# Minibinder design against the CRISPR protein Cse2/CasB

The target was the type I-E CRISPR-associated protein Cse2/CasB, a subunit of the Cascade surveillance complex.

Target sequence: MSGGTYLSFMRDADVRQVLLGWWGDLEINRADRATLRRCRSAGEVALHPAYHRLRRALRGSNSVNSEALAVVAGLLAHVRVDNPGLEFPAQMARPKGEGRGAAVSGLRFRRLLRIEQREDLLGPIIRVVALLGGKANVASLADSVYWWNENTRKRWALAYYENAPEEK

Starting 79-residue minibinder: NIYKKLYKQLARLYKYEARRGASDAILDSIAAAMLEAKKLSLEERGLLGGMTEDEQEQYTKEYVVDVMYSDDDDDDDDQ

Modelled complex:
């Protein structure tokens, strides 16, 4: 992990593998997945043992923002298939077939970028994951939400518009 | 119309099955039925005019997704 204690799911392979292992275990531990999928807030997620297993696994070698991680855990319970080929914002932009518009509309994407508070992402991102058919880049989504700030939103805009068809 | 009523029942079924932890296959089947019922309801009411087939499909999908994850039993389909 470059930069000492800063957690990066995209740049640190060991941290990424902990996340992917935890996420993959939700397929086996379907009760945990179902419980996390019912959570409406980071506060609710923070009450569940599955979240604390992830938090403890990451704390061993990282400084962990518990509140950011709770939003991440709640969102990842809705991802069914890890799709690592593109960054998450590029996945939102890519059409699902020739001649089709972006998988996530530009209007919805711009509404996402107006969200400043990480905890307000939970509902909107769950809907995006559903629009993507439950397939998302787990590490990219997690990293973006964990570090939800102005620079992340700028990077999302660049990736989305670089990959989206022209809007009509 | 009959498709609007069907859509409402399917939306309630989806939320119930999701809450009790139903399999992804079951949830996908209900969601597919919701999409079709919603599309038929809008077509019957003439509310898809001015859209290409792709735009109609995307609009319908985004609408259904918002309903599937809403806290209330919102069945208002005004455009």
């Amino acid at each position: 992990m470059s930069g000492g204690t800063y957690l990066s799911f995209m740049r640190d392979a060991d941290v990424r593998q902990v996340l992917l292992g935890w996420w993959g275990d939700l397929e086996i531990n379907r009760a945990d997945r179902a419980t996390l999928r019912r959570c409406r807030s980071a506060g609710e997620v923070a009450l569940h043992p599955a979240y604390h297993r992830l938090r403890r696994a990451l704390r061993g070698s990282n400084s962990v923002n518990s509140e950011a991680l709770a939003v991440v855990a709640g969102l990842l319970a809705h991802v069914r298939v890890d799709n690592p080929g593109l960054e998450f914002p590029a996945q939102m932009a890519r059409p699902k077939g020739e001649g089709r518009g972006a998988a996530v509309s530009g209007l919805r994407f711009r509404r996402l970028l107006r969200i400043e508070q990480r905890e307000d992402l939970l509902g909107p991102i769950i809907r995006v994951v559903a629009l993507l058919g439950g397939k998302a880049n787990v590490a990219s989504l997690a990293d973006s939400v964990y570090w939800w700030n102005e620079n992340t939103r700028k990077r999302w805009a660049l990736a989305y518009y670089e990959n989206a068809p022209e809007e009509k | 119309n009959i498709y609007k009523k069907l859509y409402k029942q399917l939306a309630r079924l989806y939320k119930y099955e999701a809450r009790r932890g139903a399999s992804d296959a079951i949830l996908d089947s209900i969601a597919a039925a919701m999409l079709e019922a919603k599309k038929l309801s809008l077509e019957e009411r003439g509310l898809l005019g001015g859209m290409t087939e792709d735009e109609q499909e995307q609009y319908t999908k985004e609408y259904v997704v918002d309903v599937m994850y809403s806290d209330d039993d919102d069945d208002d389909d005004d455009q």

The site was strongly basic. The target's helices presented Arg33, Arg37, Arg38, Arg108 and Arg127, along with a nonpolar patch of Ile126, Ala130 and Leu131. Its loops supplied Arg40, Arg80, Lys96, Lys168 and the stretch from Arg100 to Ser105.

All structures and binding outcomes here were computed, and none was measured. Each mutant was made from, and compared with, the best design up to that point, called the working design.

## Asp28Tyr/Tyr69Trp

Asp28, in the binder's second helix, formed a salt bridge with target Arg80. Tyr69, in its third helix, rested against target Ile126, Arg127 and Ala130 and hydrogen-bonded to Arg127 through its backbone. The binder bearing both changes was predicted to fall far short of the working design. It could not be placed reliably on the target, and the pairing left open whether lost charge or added bulk was responsible.

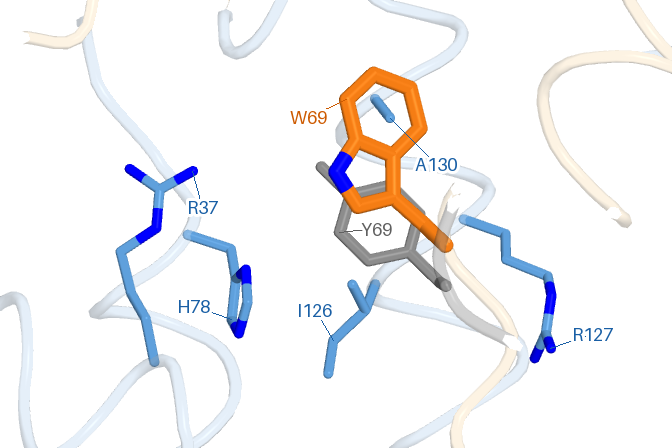
Tyr69Trp overlaid on the earlier design's pose near target Ile126, Arg127 and Ala130, with the old side chain gray, the new one orange and target residues blue. In every panel, a dashed line is a polar contact in that particular model; the text counts only contacts that most of the models share.

## Asp28Tyr

Here binder Asp28, the partner of target Arg80, was changed alone. The predicted effect was much weaker binding, again with no dependable bound structure. This change was therefore damaging by itself, presumably because a neutral aromatic ring cannot replace a carboxylate in an ion pair.

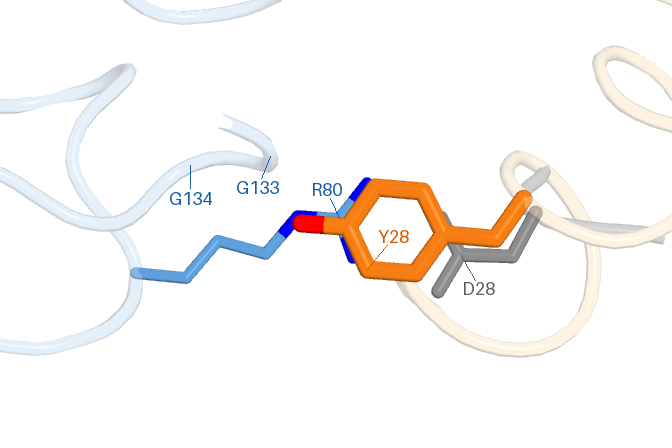
Asp28Tyr overlaid on the earlier design's pose, with target Arg80, Gly133 and Gly134.

## Asp24Gln

Asp24, in the binder's second helix, formed salt bridges with target Arg33, Arg37 and Arg80 and also lay against Arg80. Glutamine was expected to make binding far weaker. No clear pose emerged. An amide can hydrogen-bond to arginine but cannot offset its charge, which probably mattered where positive groups crowded together.

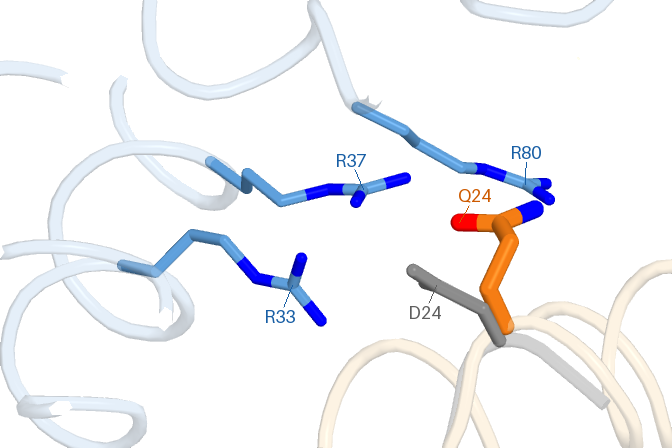
Asp24Gln overlaid on the earlier design's pose, with target Arg33, Arg37 and Arg80.

## Arg19Gln

Arg19, in the binder's first helix, made a backbone hydrogen bond to target Arg38. The Arg19Gln mutant was predicted to bind worse, and its placement was uncertain. Glutamine has the same backbone, so that bond did not explain the result; the arginine side chain may have helped position this part of the helix.

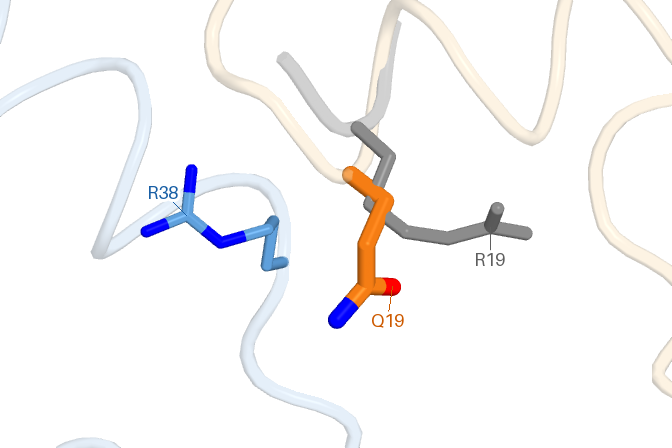
Arg19Gln with target Arg38.

## Lys61Ala/Ser70Gln

Lys61, in the binder's third helix, leaned on target Leu131 and hydrogen-bonded to its backbone, while lying near the like charge of target Lys96. Ser70, in the loop after that helix, only grazed target Arg127. Under Lys61Ala/Ser70Gln, predicted binding was far worse. The complex could not be modelled with confidence. Any relief of repulsion was apparently outweighed by losing the Leu131 contacts, enlarging residue 70, or both.

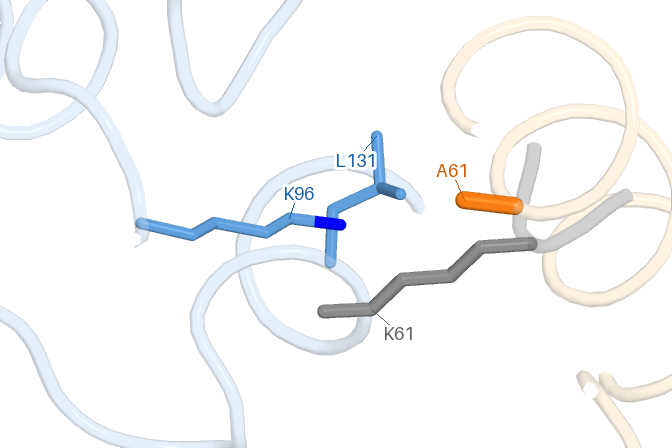
Lys61Ala with target Lys96 and Leu131.

## Asp75Phe

Asp75, in the binder's aspartate-rich tail, had no lasting contact with the target. The binder bearing Asp75Phe was predicted to outperform the working design, and took its place. Phe75 made no persistent contact either, so the interface offered no explanation. Interrupting the run of negative charges may have altered how the tail behaved.

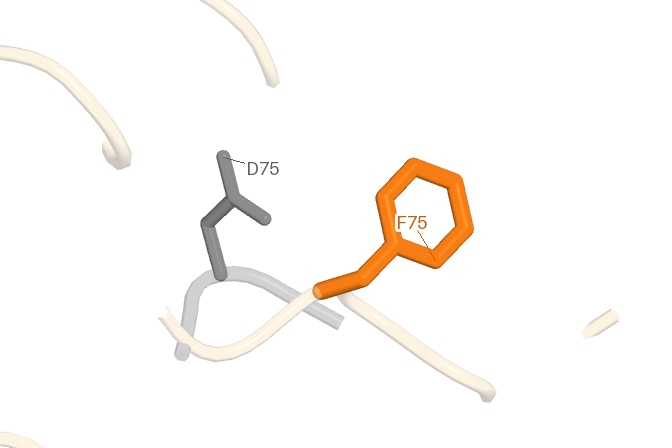
Asp75Phe, with no target residue near enough to draw.

## Met68Arg

Met68, in the binder's third helix, did not consistently touch the target. The computed effect of Met68Arg was weaker binding. Arg68 found no partner, and binder Asp24 lost its salt bridges to target Arg33 and Arg37 and its packing on Arg80. Replacing a nonpolar side chain with a positive one may have shifted the binder's helices or their seating on this basic surface.

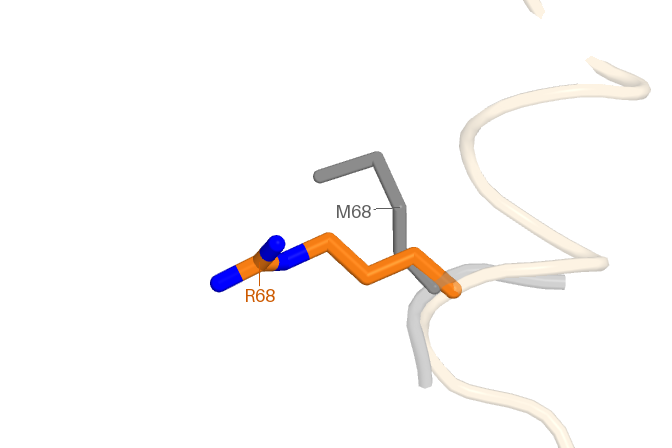
Met68Arg, with no target residue in range.

## Ser70Tyr

Binder Ser70, which just brushed target Arg127, was this time changed alone. Tyrosine was expected to give much weaker binding. The mutant had no well-defined pose. Together with the earlier glutamine mutant, this suggested that a lightly touching residue could still have little room to grow.

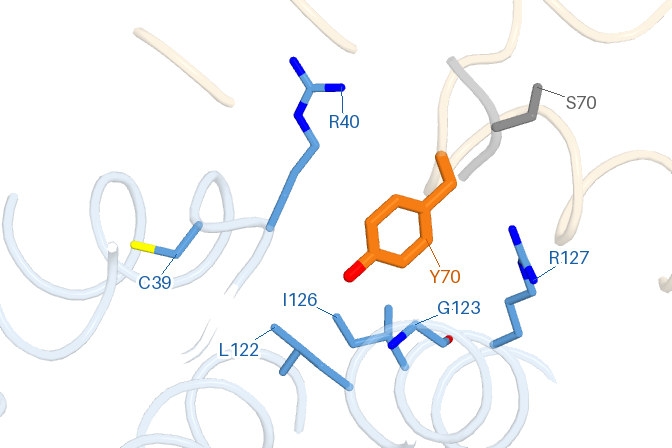
Ser70Tyr with target residues including Arg40, Ile126 and Arg127.

## Lys61Tyr

In the working design, binder Lys61 still lay against target Leu131 and hydrogen-bonded to its backbone. The Lys61Tyr mutant was predicted to bind far worse, and no trustworthy pose was found. Lysine's slender chain and terminal amine may have suited this spot in a way that neither a rigid ring nor, earlier, a methyl group could.

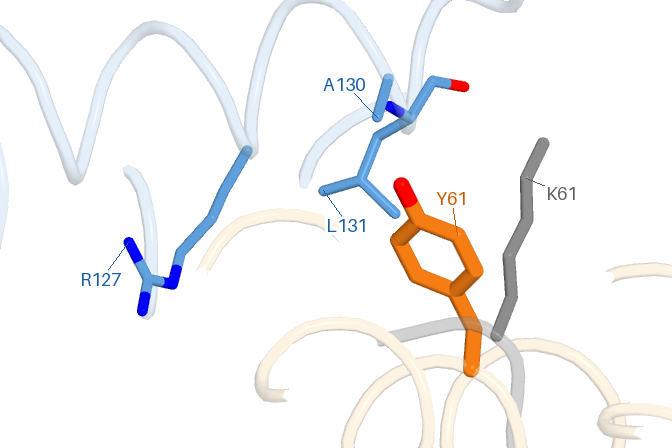
Lys61Tyr overlaid on the earlier design's pose, with target Arg127, Ala130 and Leu131.

## Thr52Ser/Thr60Val

Neither Thr52, in the loop before the binder's third helix, nor Thr60, within that helix, engaged the target. Under Thr52Ser/Thr60Val, predicted binding was better, and both changes joined Asp75Phe in the working design. The new residues also stayed clear of the target. Serine can cap a helix and valine can improve nonpolar packing, so the fold may have benefited, but neither change could be credited separately.

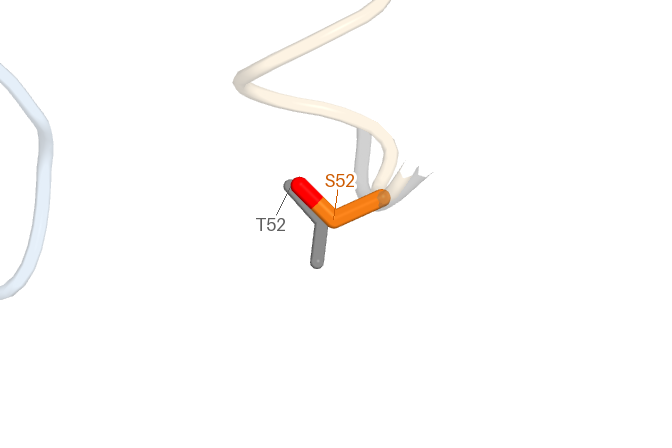
Thr52Ser, with no target residue close enough to show.

## Lys38His/Leu40Lys

Lys38 and Leu40, in the binder's second helix, had no regular target contacts. The binder bearing Lys38His/Leu40Lys underperformed the working design in the prediction. Neither replacement reached the target, but binder Glu62 lost a hydrogen bond to target Ser105. The effect seemed indirect and could not be assigned to either change.

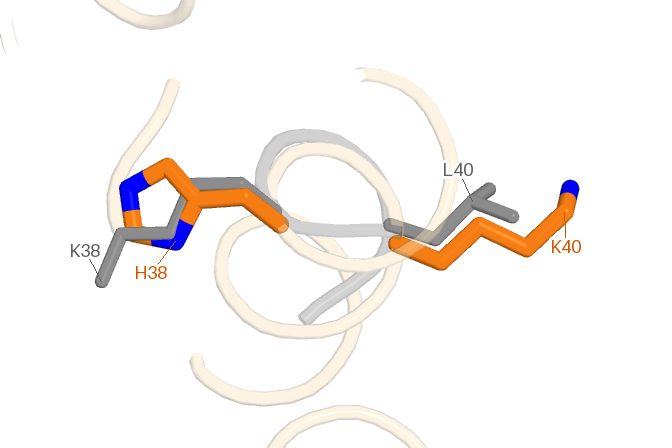
Lys38His/Leu40Lys, with no target residue nearby to draw.

## Val64Thr

Val64, in the binder's third helix, made no sustained target contact, though it lay between the contact residues Glu62 and Val65. The predicted effect of Val64Thr was stronger binding, and the change was carried forward. Thr64 itself stayed off the target, while binder Glu62 gained packing against target Arg108 and binder Val65 lost touch with target Ala130. Swapping a methyl for a hydroxyl may have let the helix settle a little differently.

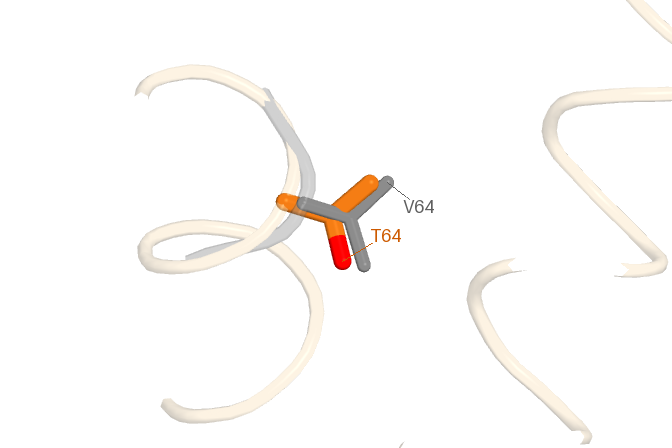
Val64Thr, with no target residue within drawing range.

## Glu55Asp

Glu55, early in the binder's third helix, made only glancing contact with target Lys168. Glu55Asp was expected to leave binding about the same, and it was not kept. The shorter acid retained the charge but lost the contact, which had presumably contributed little.

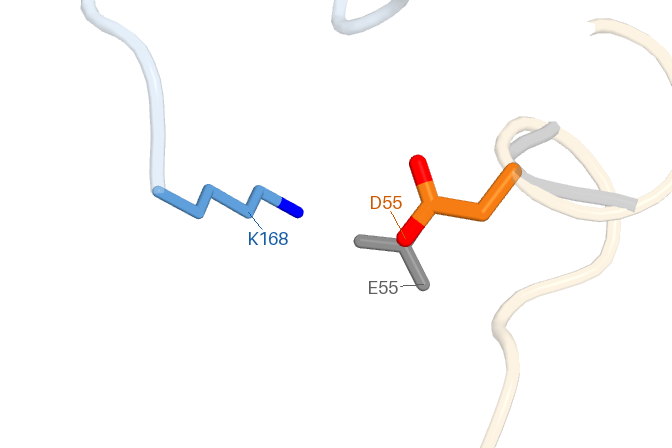
Glu55Asp with target Lys168.

## Thr64Ile

The binder's newly introduced Thr64 had no stable target contact of its own. The Thr64Ile mutant was predicted to bind far worse. Ile64 did not engage the target either, but binder Glu62 lost its packing on target Arg108, and binder Asp54 lost its hydrogen bond to the backbone of target Gly101. Threonine ranked above valine here and isoleucine well below threonine, suggesting that a small, polar side chain best supported the helix's position.

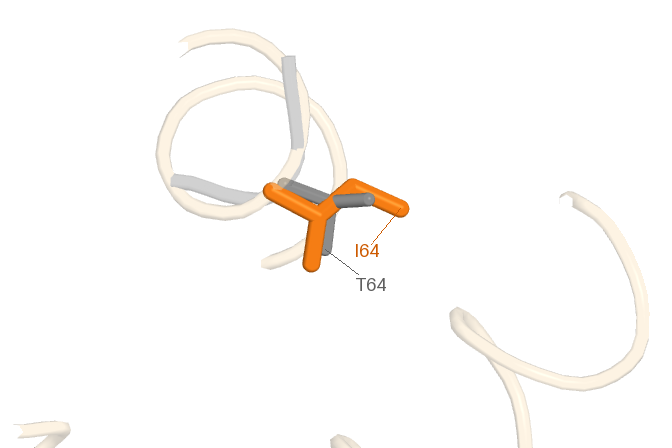
Thr64Ile, with no target residue near enough to show.

## Asp54His/Ser70Asn

Asp54, near the start of the binder's third helix, formed salt bridges with target Lys96 and Arg100, lay against Arg100 and hydrogen-bonded to the Gly101 backbone. Binder Ser70 still skimmed target Arg127. Under Asp54His/Ser70Asn, predicted binding was much worse, with no convincing pose. Histidine removed a well-paired negative charge and asparagine again enlarged residue 70, so either could have been the cause.

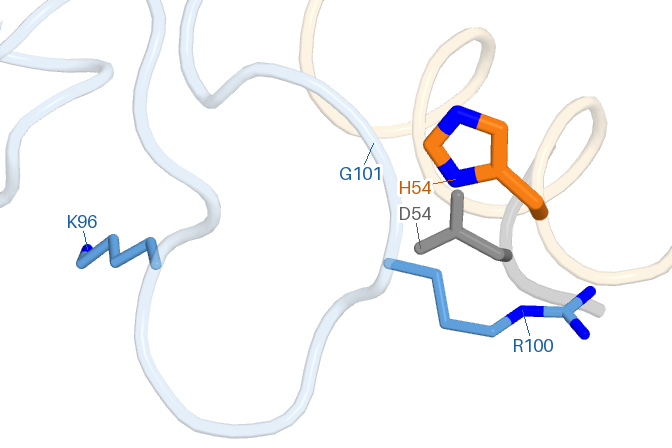
Asp54His with target Lys96, Arg100 and Gly101.

## Tyr69Trp

Binder Tyr69, lying on target Ile126, Arg127 and Ala130, was now changed alone. The binder bearing Tyr69Trp was predicted to do far worse than the working design. Its position on the target was unresolved. Tryptophan thus fared poorly even with Asp28 intact, perhaps because its larger ring system did not fit where tyrosine did.

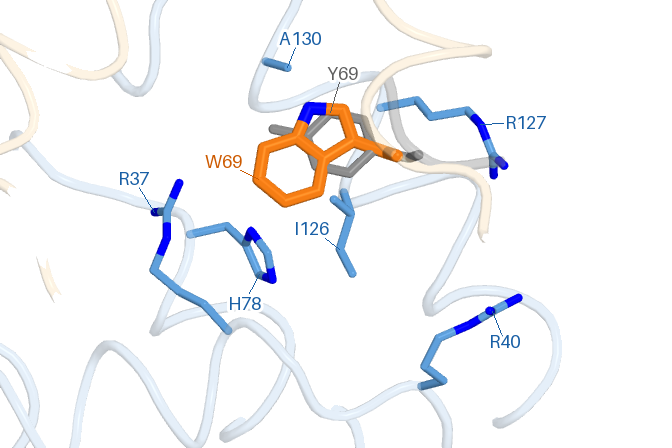
Tyr69Trp with target residues including Ile126, Arg127 and Ala130.

## Asp24Trp

Binder Asp24 remained salt-bridged to target Arg33, Arg37 and Arg80. The modelled effect of Asp24Trp was much weaker binding. Trp24 lay against those arginines and target His78, and binder Val65 regained target Ala130, but the salt bridges at position 24 were gone. As with glutamine, the missing negative charge was the probable cause, and extra packing did not make up for it.

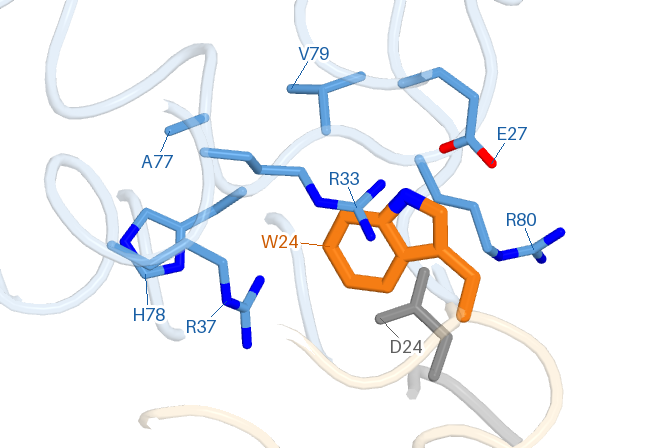
Asp24Trp with target residues including Arg33, Arg37, His78 and Arg80.

## The final design

The best design carried Thr52Ser/Thr60Val/Val64Thr/Asp75Phe. It had a confidently modelled interface and was predicted to bind far better than the starting design, although none of its changed residues held a contact with the target.

Final sequence: NIYKKLYKQLARLYKYEARRGASDAILDSIAAAMLEAKKLSLEERGLLGGMSEDEQEQYVKEYTVDVMYSDDDDFDDDQ

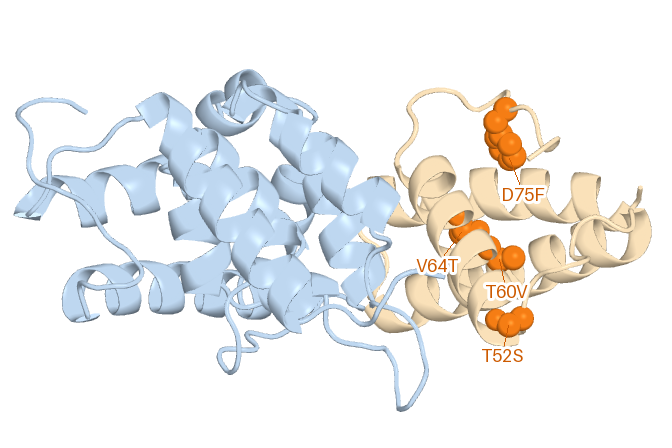
The final complex, with the target pale blue, the binder pale orange and side chains that differ from the start as orange spheres.

## What the target wants from a binder

The predictions favored acidic side chains placed against the target's basic ones. Binder Asp24 served target Arg33, Arg37 and Arg80, and Asp28 also served Arg80; neither tolerated the neutral replacements tried. Binder Asp54 paired with target Lys96 and Arg100, Glu57 with Arg100, Glu62 with Arg108, Asp66 with Arg108 and Arg127, and Asp71 with Arg40, though none of these was changed alone. Binder Asp54, Gln58 and Glu62 also hydrogen-bonded to the target loop from Gly101 to Ser105.

Around target Ile126, Arg127, Ala130 and Leu131, the models favored moderate bulk, supplied by binder Val65 and Tyr69, with a small serine at position 70. They also favored keeping binder Arg19, which met target Arg38, and Lys61, although its Leu131 contacts no longer featured in the final model.

The changes to avoid were neutralizing the paired acids, enlarging binder residues 69 or 70, and introducing tyrosine at 61, isoleucine at 64 or arginine at 68. The predicted gains came from leaving the contact residues in place and adjusting positions off the interface, such as a small, polar threonine at 64.